# Antibody Fv variants against ribosomal protein mL53

An aspartate stood out at this site, exposed on a helix between two glutamates and close to a patch of leucine and aromatic side chains. The target was the large ribosomal subunit protein mL53 from Gastropoda, and the binder was an antibody Fv.

Target sequence: MAFAIRKATTYLIKRMHLRPVRRVKFTFDPYMKNAVSIRDVASTLHMPDILETNQGTLLKFDIKSDRSEPQMDVEFNDGHKLIFKTGHLTQLEILDYLYELVDEKDPKKSEGPEIATKSSKIGKMKGKKK

Starting design: VH: EVQLVQSGAEVKKPGSSVKVSCKASGGSFSSYSFSWVRQAPGQGLEWMGAIMVRFNLANYAQKFQGRVTITADESTSTAYMELSSLRSEDTAVYYCARRAEGSIALDYWGQGTLVTVSS VL: NFMLTQPHSVSESPGKTVTISCTRSSGGTDRLYVQWYQQRPGSAPTTVIYENNERPSGVPDRFSGSIDSSSNSASLTISGLKTEDEADYYCQSKGSGIYSDVFGGGTKLTVL

Predicted starting complex, target first:
Amino acid sequence: MAFAIRKATTYLIKRMHLRPVRRVKFTFDPYMKNAVSIRDVASTLHMPDILETNQGTLLKFDIKSDRSEPQMDVEFNDGHKLIFKTGHLTQLEILDYLYELVDEKDPKKSEGPEIATKSSKIGKMKGKKK
Amino acid sequence: EVQLVQSGAEVKKPGSSVKVSCKASGGSFSSYSFSWVRQAPGQGLEWMGAIMVRFNLANYAQKFQGRVTITADESTSTAYMELSSLRSEDTAVYYCARRAEGSIALDYWGQGTLVTVSS
Amino acid sequence: NFMLTQPHSVSESPGKTVTISCTRSSGGTDRLYVQWYQQRPGSAPTTVIYENNERPSGVPDRFSGSIDSSSNSASLTISGLKTEDEADYYCQSKGSGIYSDVFGGGTKLTVL
Repeated sequence: MAFAIRKATTYLIKRMHLRPVRRVKFTFDPYMKNAVSIRDVASTLHMPDILETNQGTLLKFDIKSDRSEPQMDVEFNDGHKLIFKTGHLTQLEILDYLYELVDEKDPKKSEGPEIATKSSKIGKMKGKKK
Repeated sequence: EVQLVQSGAEVKKPGSSVKVSCKASGGSFSSYSFSWVRQAPGQGLEWMGAIMVRFNLANYAQKFQGRVTITADESTSTAYMELSSLRSEDTAVYYCARRAEGSIALDYWGQGTLVTVSS
Repeated sequence: NFMLTQPHSVSESPGKTVTISCTRSSGGTDRLYVQWYQQRPGSAPTTVIYENNERPSGVPDRFSGSIDSSSNSASLTISGLKTEDEADYYCQSKGSGIYSDVFGGGTKLTVL
């Protein structure tokens, strides 16, 4: 069991990215026993390899001392908001669900082959609009 | 709409095995976990185990450890529970249930599969 | 691991209020998170309360849930009791391990 859990966690960490993520807020009391998993996920999302997937993603901490229940709030670039009540979830459970959504919303997966025609050469739409 | 459809009722002899299927439709499959819960006649709900589909990673209740195997097939969106070395006290309705996203709640339940173990 | 204890049965008259308790034994060090399921005879369970006090869409607001940390317990309260509320009710919480569940023993609600 422990080896299978570690293998699954490593799989998700290696594939995790922040490309579709606008903001993540971590709310927890560090002295609460049930805050271990949100701290582990926060540590994971701050890994250099994951941070560089989207340097524009805002990662914020809201550290409490009032025994607040731990919560992770994720806002995606498309406006979708996701709330994890992490006090009863393990790191693996949190990462598994988050991975599904970042994978689904990954703008790199929506990049198809560029269809080039004579008219499309002039009309390339890369770069900033006004 | 999400729907869980289980395989039909079975009659089994003591010492044999049963494999119950649970086909999910109307939603994604790989990002969910599915619990298996049984209910003997006139009795309460008893958790048997669950599976994390993406990794085919099952966790079993200690009572069933060694007799239960829970698997999933992503290509058919179907979870399975196999219970071996059947006894008469394994006569029950067997349910699959899907865990809600980001929660510990079970939000959808299959219709149940009656397994009868008799000589 | 822990147990969830419920009264075996409760009864009450139509229009009245009933409360079904769910007490976690020992061993839980974190906040209690409880779901409540209704099971009518011959049917699969359905969720009436999740995450202590939330109602799924379609569940009437006369169903409510609460927790009491001092007694390590949760409660399902049904006000304005109707004959259709006659069912078995189960509480559930997370056990140890990945996606594990613990169910209470169930409570038969009789509406007289």

All structures and changes in binding came from computation, and none was measured. Binder residues are marked HC (heavy chain) or LC (light chain), while unmarked residues belong to the target. Numbering is sequential along each chain and follows no antibody scheme. Each variant was built on, and compared with, the best design so far, called the template.

## 1. LC Ile98Tyr

LC Ile98Tyr had no clear effect on predicted binding. In CDR-L3, the isoleucine lay against target Ile5, Leu92 and Glu93. Tyrosine kept the first two and exchanged Glu93 for Thr90, apparently an even trade. The starting design remained the template.

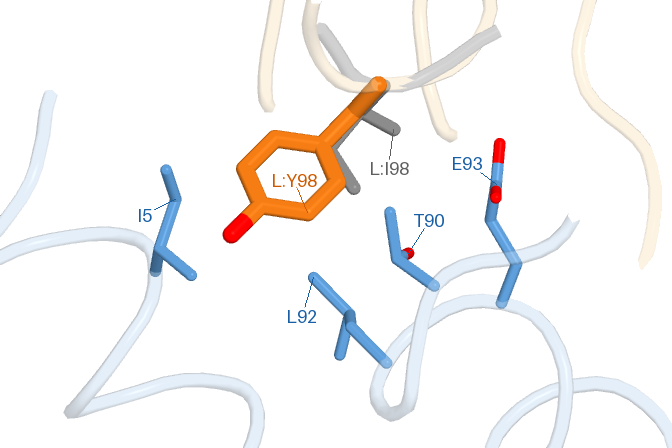
LC Ile98Tyr, with the old side chain in gray, the new one in orange, and target Ile5, Thr90, Leu92 and Glu93 in blue. Here and below, any dashes link polar atoms that lie close in one sampled model; the discussion ignores those that don't recur across predictions.

## 2. HC Arg54Leu

With HC Arg54Leu on the binder, predicted affinity decreased sharply. The CDR-H2 arginine had formed salt bridges with Asp96, the central aspartate, and with Glu100, while resting against Tyr99. Leucine could not be placed reliably in the model. A short, neutral side chain cannot pair with either carboxylate, which probably accounted for the loss.

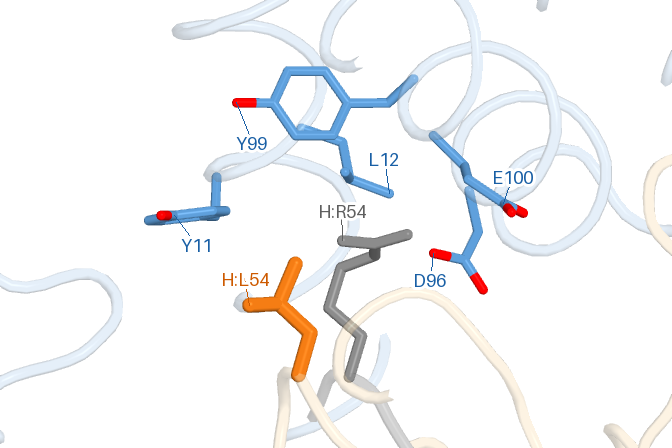
HC Arg54Leu beside target Tyr11, Leu12, Asp96, Tyr99 and Glu100.

## 3. LC Arg31Lys/Tyr33Arg

Following LC Arg31Lys/Tyr33Arg, the target was expected to be bound about as well as by the template. In CDR-L1, LC Lys31 kept the arginine's contact with Glu69 and added a backbone hydrogen bond to it. LC Arg33 gave up the tyrosine's hydrogen bond to Glu69, formed one to its existing neighbor His88, and reached Lys85. These exchanges may have balanced out, and neither edit was kept.

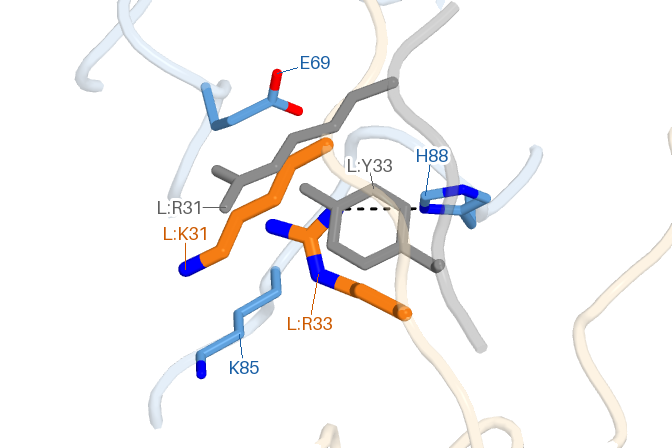
LC Arg31Lys/Tyr33Arg with target Glu69, Lys85 and His88.

## 4. HC Tyr32Ser/LC Ile98Phe

Carrying HC Tyr32Ser/LC Ile98Phe, the binder was predicted to bind better than the template. Neither residue at HC position 32, in CDR-H1, touched the target consistently. LC Phe98 stayed against Ile5 and Glu93 and met Met1 in place of Leu92. The ring plausibly suited this largely nonpolar patch, but this variant alone could not separate the two edits. Both were carried forward.

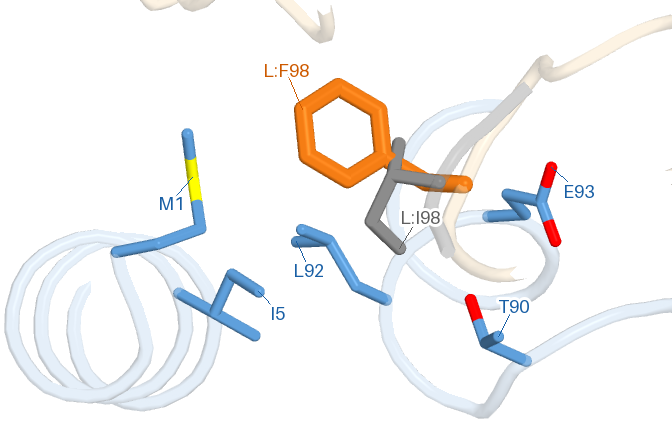
LC Ile98Phe among target Met1, Ile5, Thr90, Leu92 and Glu93.

## 5. HC Ser31Asn/LC Tyr99Arg

As a result of HC Ser31Asn/LC Tyr99Arg, computed affinity decreased. HC Asn31, in CDR-H1, touched Glu100 as serine had. In CDR-L3, LC Arg99 retained the backbone hydrogen bond to Glu93 but lost the tyrosine's packing there, instead forming a salt bridge with Asp96 and a hydrogen bond to Tyr97.

The binder shifted, losing hydrogen bonds from HC Ser28 to Glu100 and from HC Arg54 to the Asp96 backbone. These losses may have outweighed the gains, though neither edit could be blamed alone. The template was unchanged.

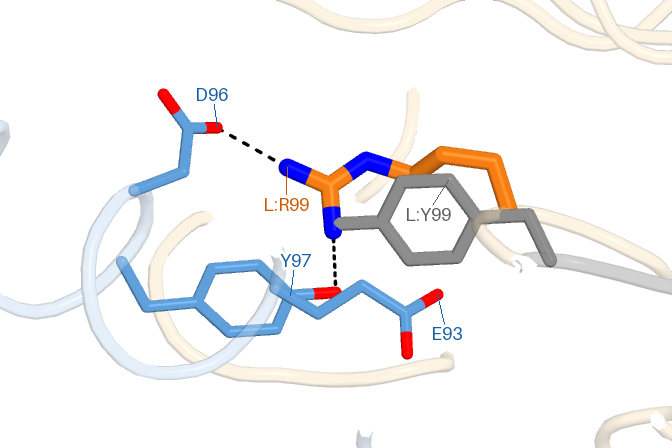
LC Tyr99Arg with target Glu93, Asp96 and Tyr97.

## 6. HC Ser31Asn/LC Phe98Tyr

When HC Ser31Asn/LC Phe98Tyr was made, modelled binding went down. Both positions kept their partners: Glu100 for HC Asn31, and Met1, Ile5 and Glu93 for LC Tyr98. However, the binder moved and lost the same two hydrogen bonds as in variant 5. Glu100 also lost its salt bridge with HC Arg54 and ended up near the like charge of HC Glu101. The shared HC Ser31Asn edit was a possible cause, but it was never tested alone. Both edits were dropped.

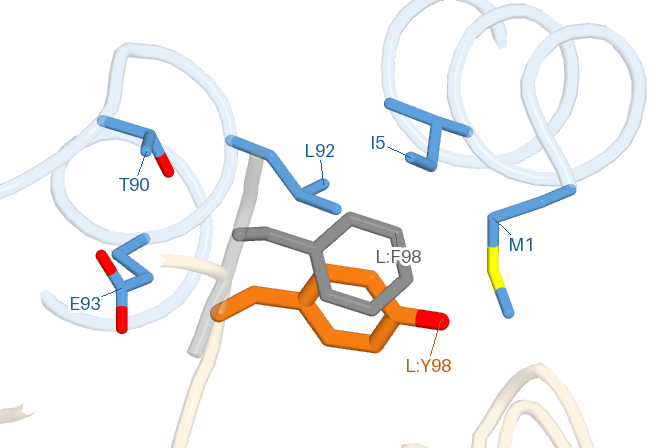
LC Phe98Tyr among target Met1, Ile5, Thr90, Leu92 and Glu93.

## 7. LC Thr29Asp

LC Thr29Asp was favorable for predicted binding. The CDR-L1 threonine had no lasting contact with the target, whereas aspartate formed a salt bridge with Lys33 on a target loop. Elsewhere, HC Leu57 gained Ala4 and LC Phe98 gained Leu92, while HC Ser28 lost its hydrogen bond to Glu100 and LC Lys94 its packing against His88. The added charge pair was the likeliest source of the improvement, and this variant became the template.

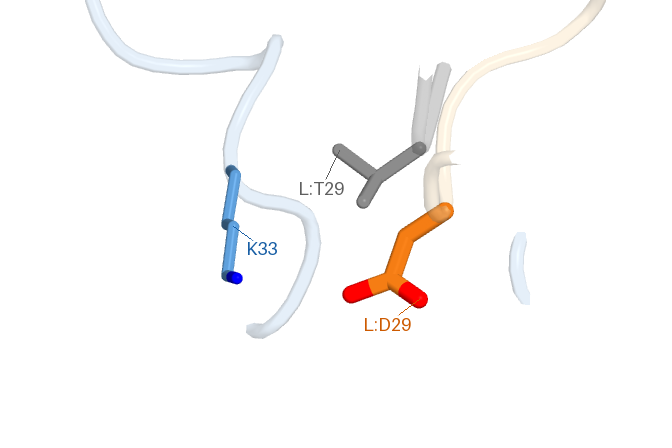
LC Thr29Asp and target Lys33, with the old binder laid onto the new pose.

## 8. LC Phe98Ile

With LC Phe98Ile on the binder, predicted affinity fell below the template's. Isoleucine still touched Leu92 and Glu93 but did not reach Ile5, and HC Leu57 parted from Ala4. This reversal isolated one edit from variant 4 and supported a contribution from phenylalanine, perhaps because its ring better spanned the two target helices. LC Phe98 stayed.

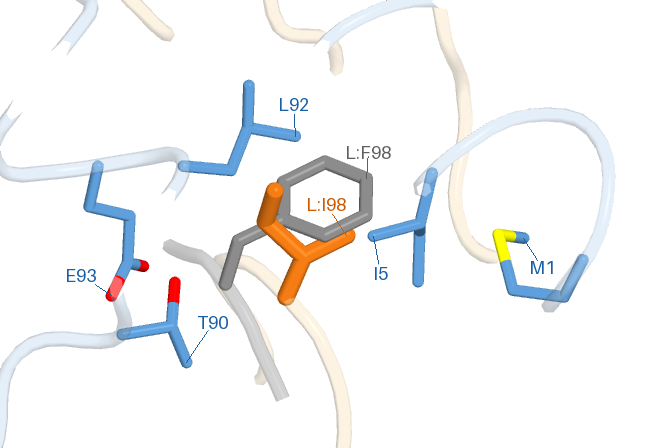
LC Phe98Ile among target Met1, Ile5, Thr90, Leu92 and Glu93.

## 9. HC Met52Asn

Following HC Met52Asn, the target was expected to be bound far worse than by the template. The CDR-H2 methionine had lain across Leu92 and Asp96. Asparagine offered a hydrogen bond to Asp96 but no longer covered Leu92, which also lost contact with LC Phe98. New hydrogen bonds from CDR-L1 to His88 did not compensate, suggesting that nonpolar packing mattered more here. The edit was discarded.

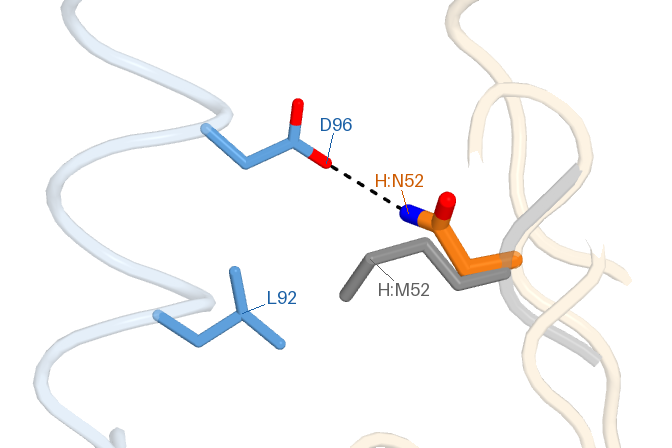
HC Met52Asn beside target Leu92 and Asp96.

## 10. HC Met52Lys

Carrying HC Met52Lys, the binder was predicted to bind far worse than the template. Lysine made a salt bridge with Asp96 but, like asparagine, lost Leu92. The binder shifted, and HC Arg54 lost both its own bridge to Asp96 and its contact with Tyr99. The new charge seemed to displace an existing pair while sacrificing nonpolar contact, and methionine was retained.

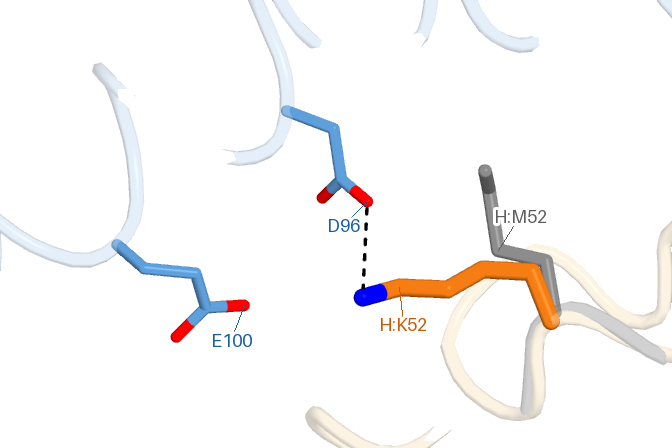
HC Met52Lys with target Asp96 and Glu100, the old binder superimposed on the new pose.

## 11. LC Arg31Asn

After LC Arg31Asn, computed affinity held roughly steady. Asparagine stayed against Glu69, hydrogen-bonded to it and added a backbone hydrogen bond to His88, while LC Phe98 lost Leu92. Together with variant 3, this suggested that the position tolerated several polar side chains and did not need a positive charge. The template stood.

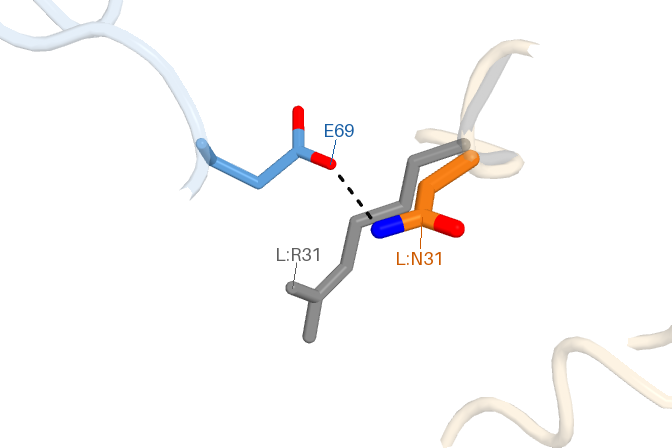
LC Arg31Asn and target Glu69, with the old binder overlaid on the new pose.

## 12. HC Ser103Leu

When HC Ser103Leu was made, modelled binding went up substantially. The CDR-H3 serine had made no stable contact, but leucine settled against Phe84, Leu89, Glu93 and Tyr97. Nearby, HC Glu101 gained hydrogen bonds to His80 and Tyr97 and packing against Leu82, although LC Lys94 lost a hydrogen bond to the His88 backbone. Leucine probably filled a vacant, mostly hydrophobic pocket and steadied its own loop. This variant became the template.

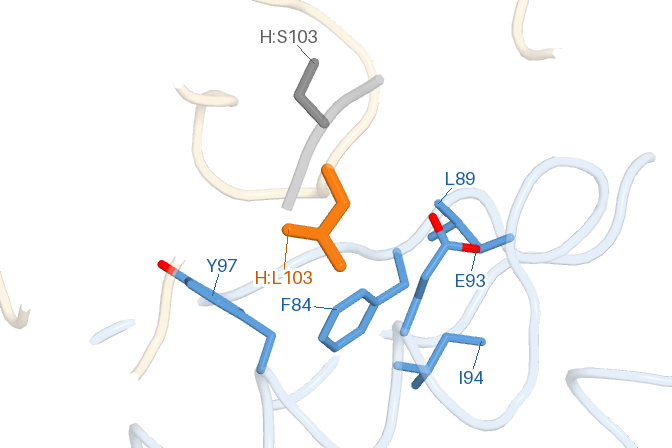
HC Ser103Leu among target Phe84, Leu89, Glu93, Ile94 and Tyr97.

## 13. HC Phe55Ser/LC Phe98Ile

HC Phe55Ser/LC Phe98Ile was strongly unfavorable for predicted binding. HC Phe55, in CDR-H2, had covered Ala8, Tyr11 and Leu12 on the target's N-terminal helix, whereas serine only grazed Ala8 and Asp96. LC Ile98 touched Leu92 and Glu93 but again missed Ile5. Because LC Phe98Ile alone had cost less on an earlier template, removing the HC ring probably added to the damage. Neither edit was kept.

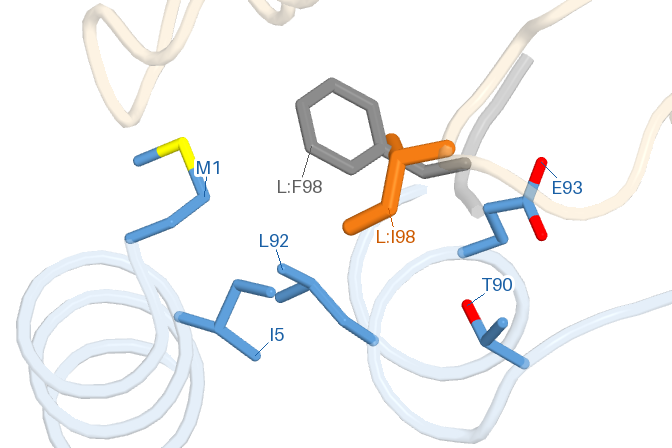
LC Phe98Ile with target Met1, Ile5, Thr90, Leu92 and Glu93.

## 14. HC Glu101Arg

With HC Glu101Arg on the binder, predicted affinity dropped far below the template's. In CDR-H3, arginine preserved the glutamate's hydrogen bond and packing with Tyr97 but lost His80 and Leu82. HC Arg54 also lost its bonds to Glu100 and the Asp96 backbone, and HC Leu103 came away from Phe84. The longer, oppositely charged side chain apparently disturbed several contacts at once, so glutamate stayed.

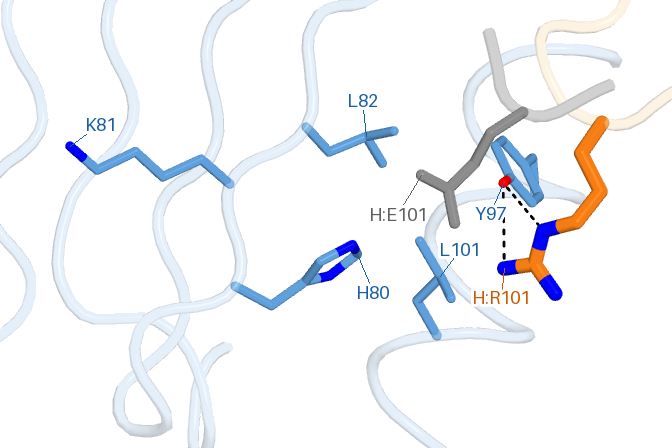
HC Glu101Arg with target His80, Lys81, Leu82, Tyr97 and Leu101.

## 15. HC Ser28Thr

Following HC Ser28Thr, the target was expected to be bound about as well as by the template. The CDR-H1 serine had only brushed Glu100, and threonine hydrogen-bonded to it, while HC Leu103 lost contact with Phe84. The two changes may have cancelled, and the edit was not adopted.

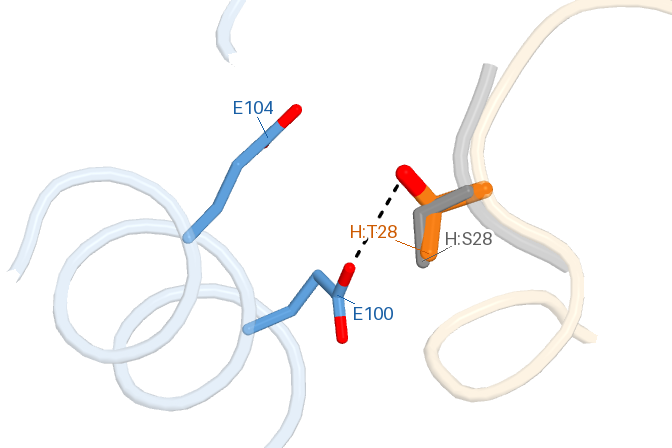
HC Ser28Thr beside target Glu100 and Glu104.

## The best design and what the target wants

Variant 12 was the best design overall, carrying HC Tyr32Ser/Ser103Leu and LC Thr29Asp/Ile98Phe. It was predicted to bind far better than the starting design, and its interface was modelled with confidence.

Final design: VH: EVQLVQSGAEVKKPGSSVKVSCKASGGSFSSSSFSWVRQAPGQGLEWMGAIMVRFNLANYAQKFQGRVTITADESTSTAYMELSSLRSEDTAVYYCARRAEGLIALDYWGQGTLVTVSS VL: NFMLTQPHSVSESPGKTVTISCTRSSGGDDRLYVQWYQQRPGSAPTTVIYENNERPSGVPDRFSGSIDSSSNSASLTISGLKTEDEADYYCQSKGSGFYSDVFGGGTKLTVL

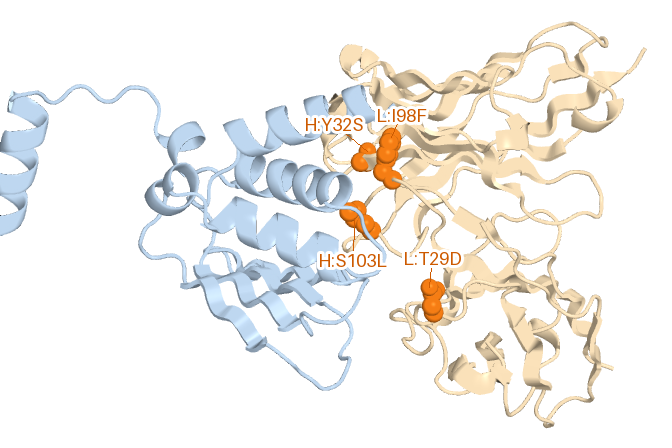
The final complex, with the target in pale blue, the binder in pale orange and side chains that differ from the start as orange spheres.

The predictions favored hydrophobic side chains at four positions. Leucine at HC 103, against Phe84, Leu89 and Tyr97, gave the largest gain. The others were methionine at HC 52 over Leu92, phenylalanine at LC 98 against Ile5 and, on evidence from a paired edit, phenylalanine at HC 55 against Ala8, Tyr11 and Leu12.

Around these, the predictions favored well-placed charged residues: arginine at HC 54 for Asp96 and Glu100, glutamate at HC 101 for His80 and Tyr97, and aspartate at LC 29 for Lys33. Salt bridges from LC Glu51 to Lys85 and LC Lys94 to Glu93 were also present, but those positions were never varied. HC 28, LC 31 and LC 33 tolerated the polar replacements tried.

The predictions argued against making the hydrophobic anchors small or polar, and against removing HC Arg54. They also disfavored extra positive charge near the acidic helix: variants that placed it at HC 52, HC 101 or, in a paired edit, LC 99 all fared worse, and each cost HC Arg54 some of its contacts.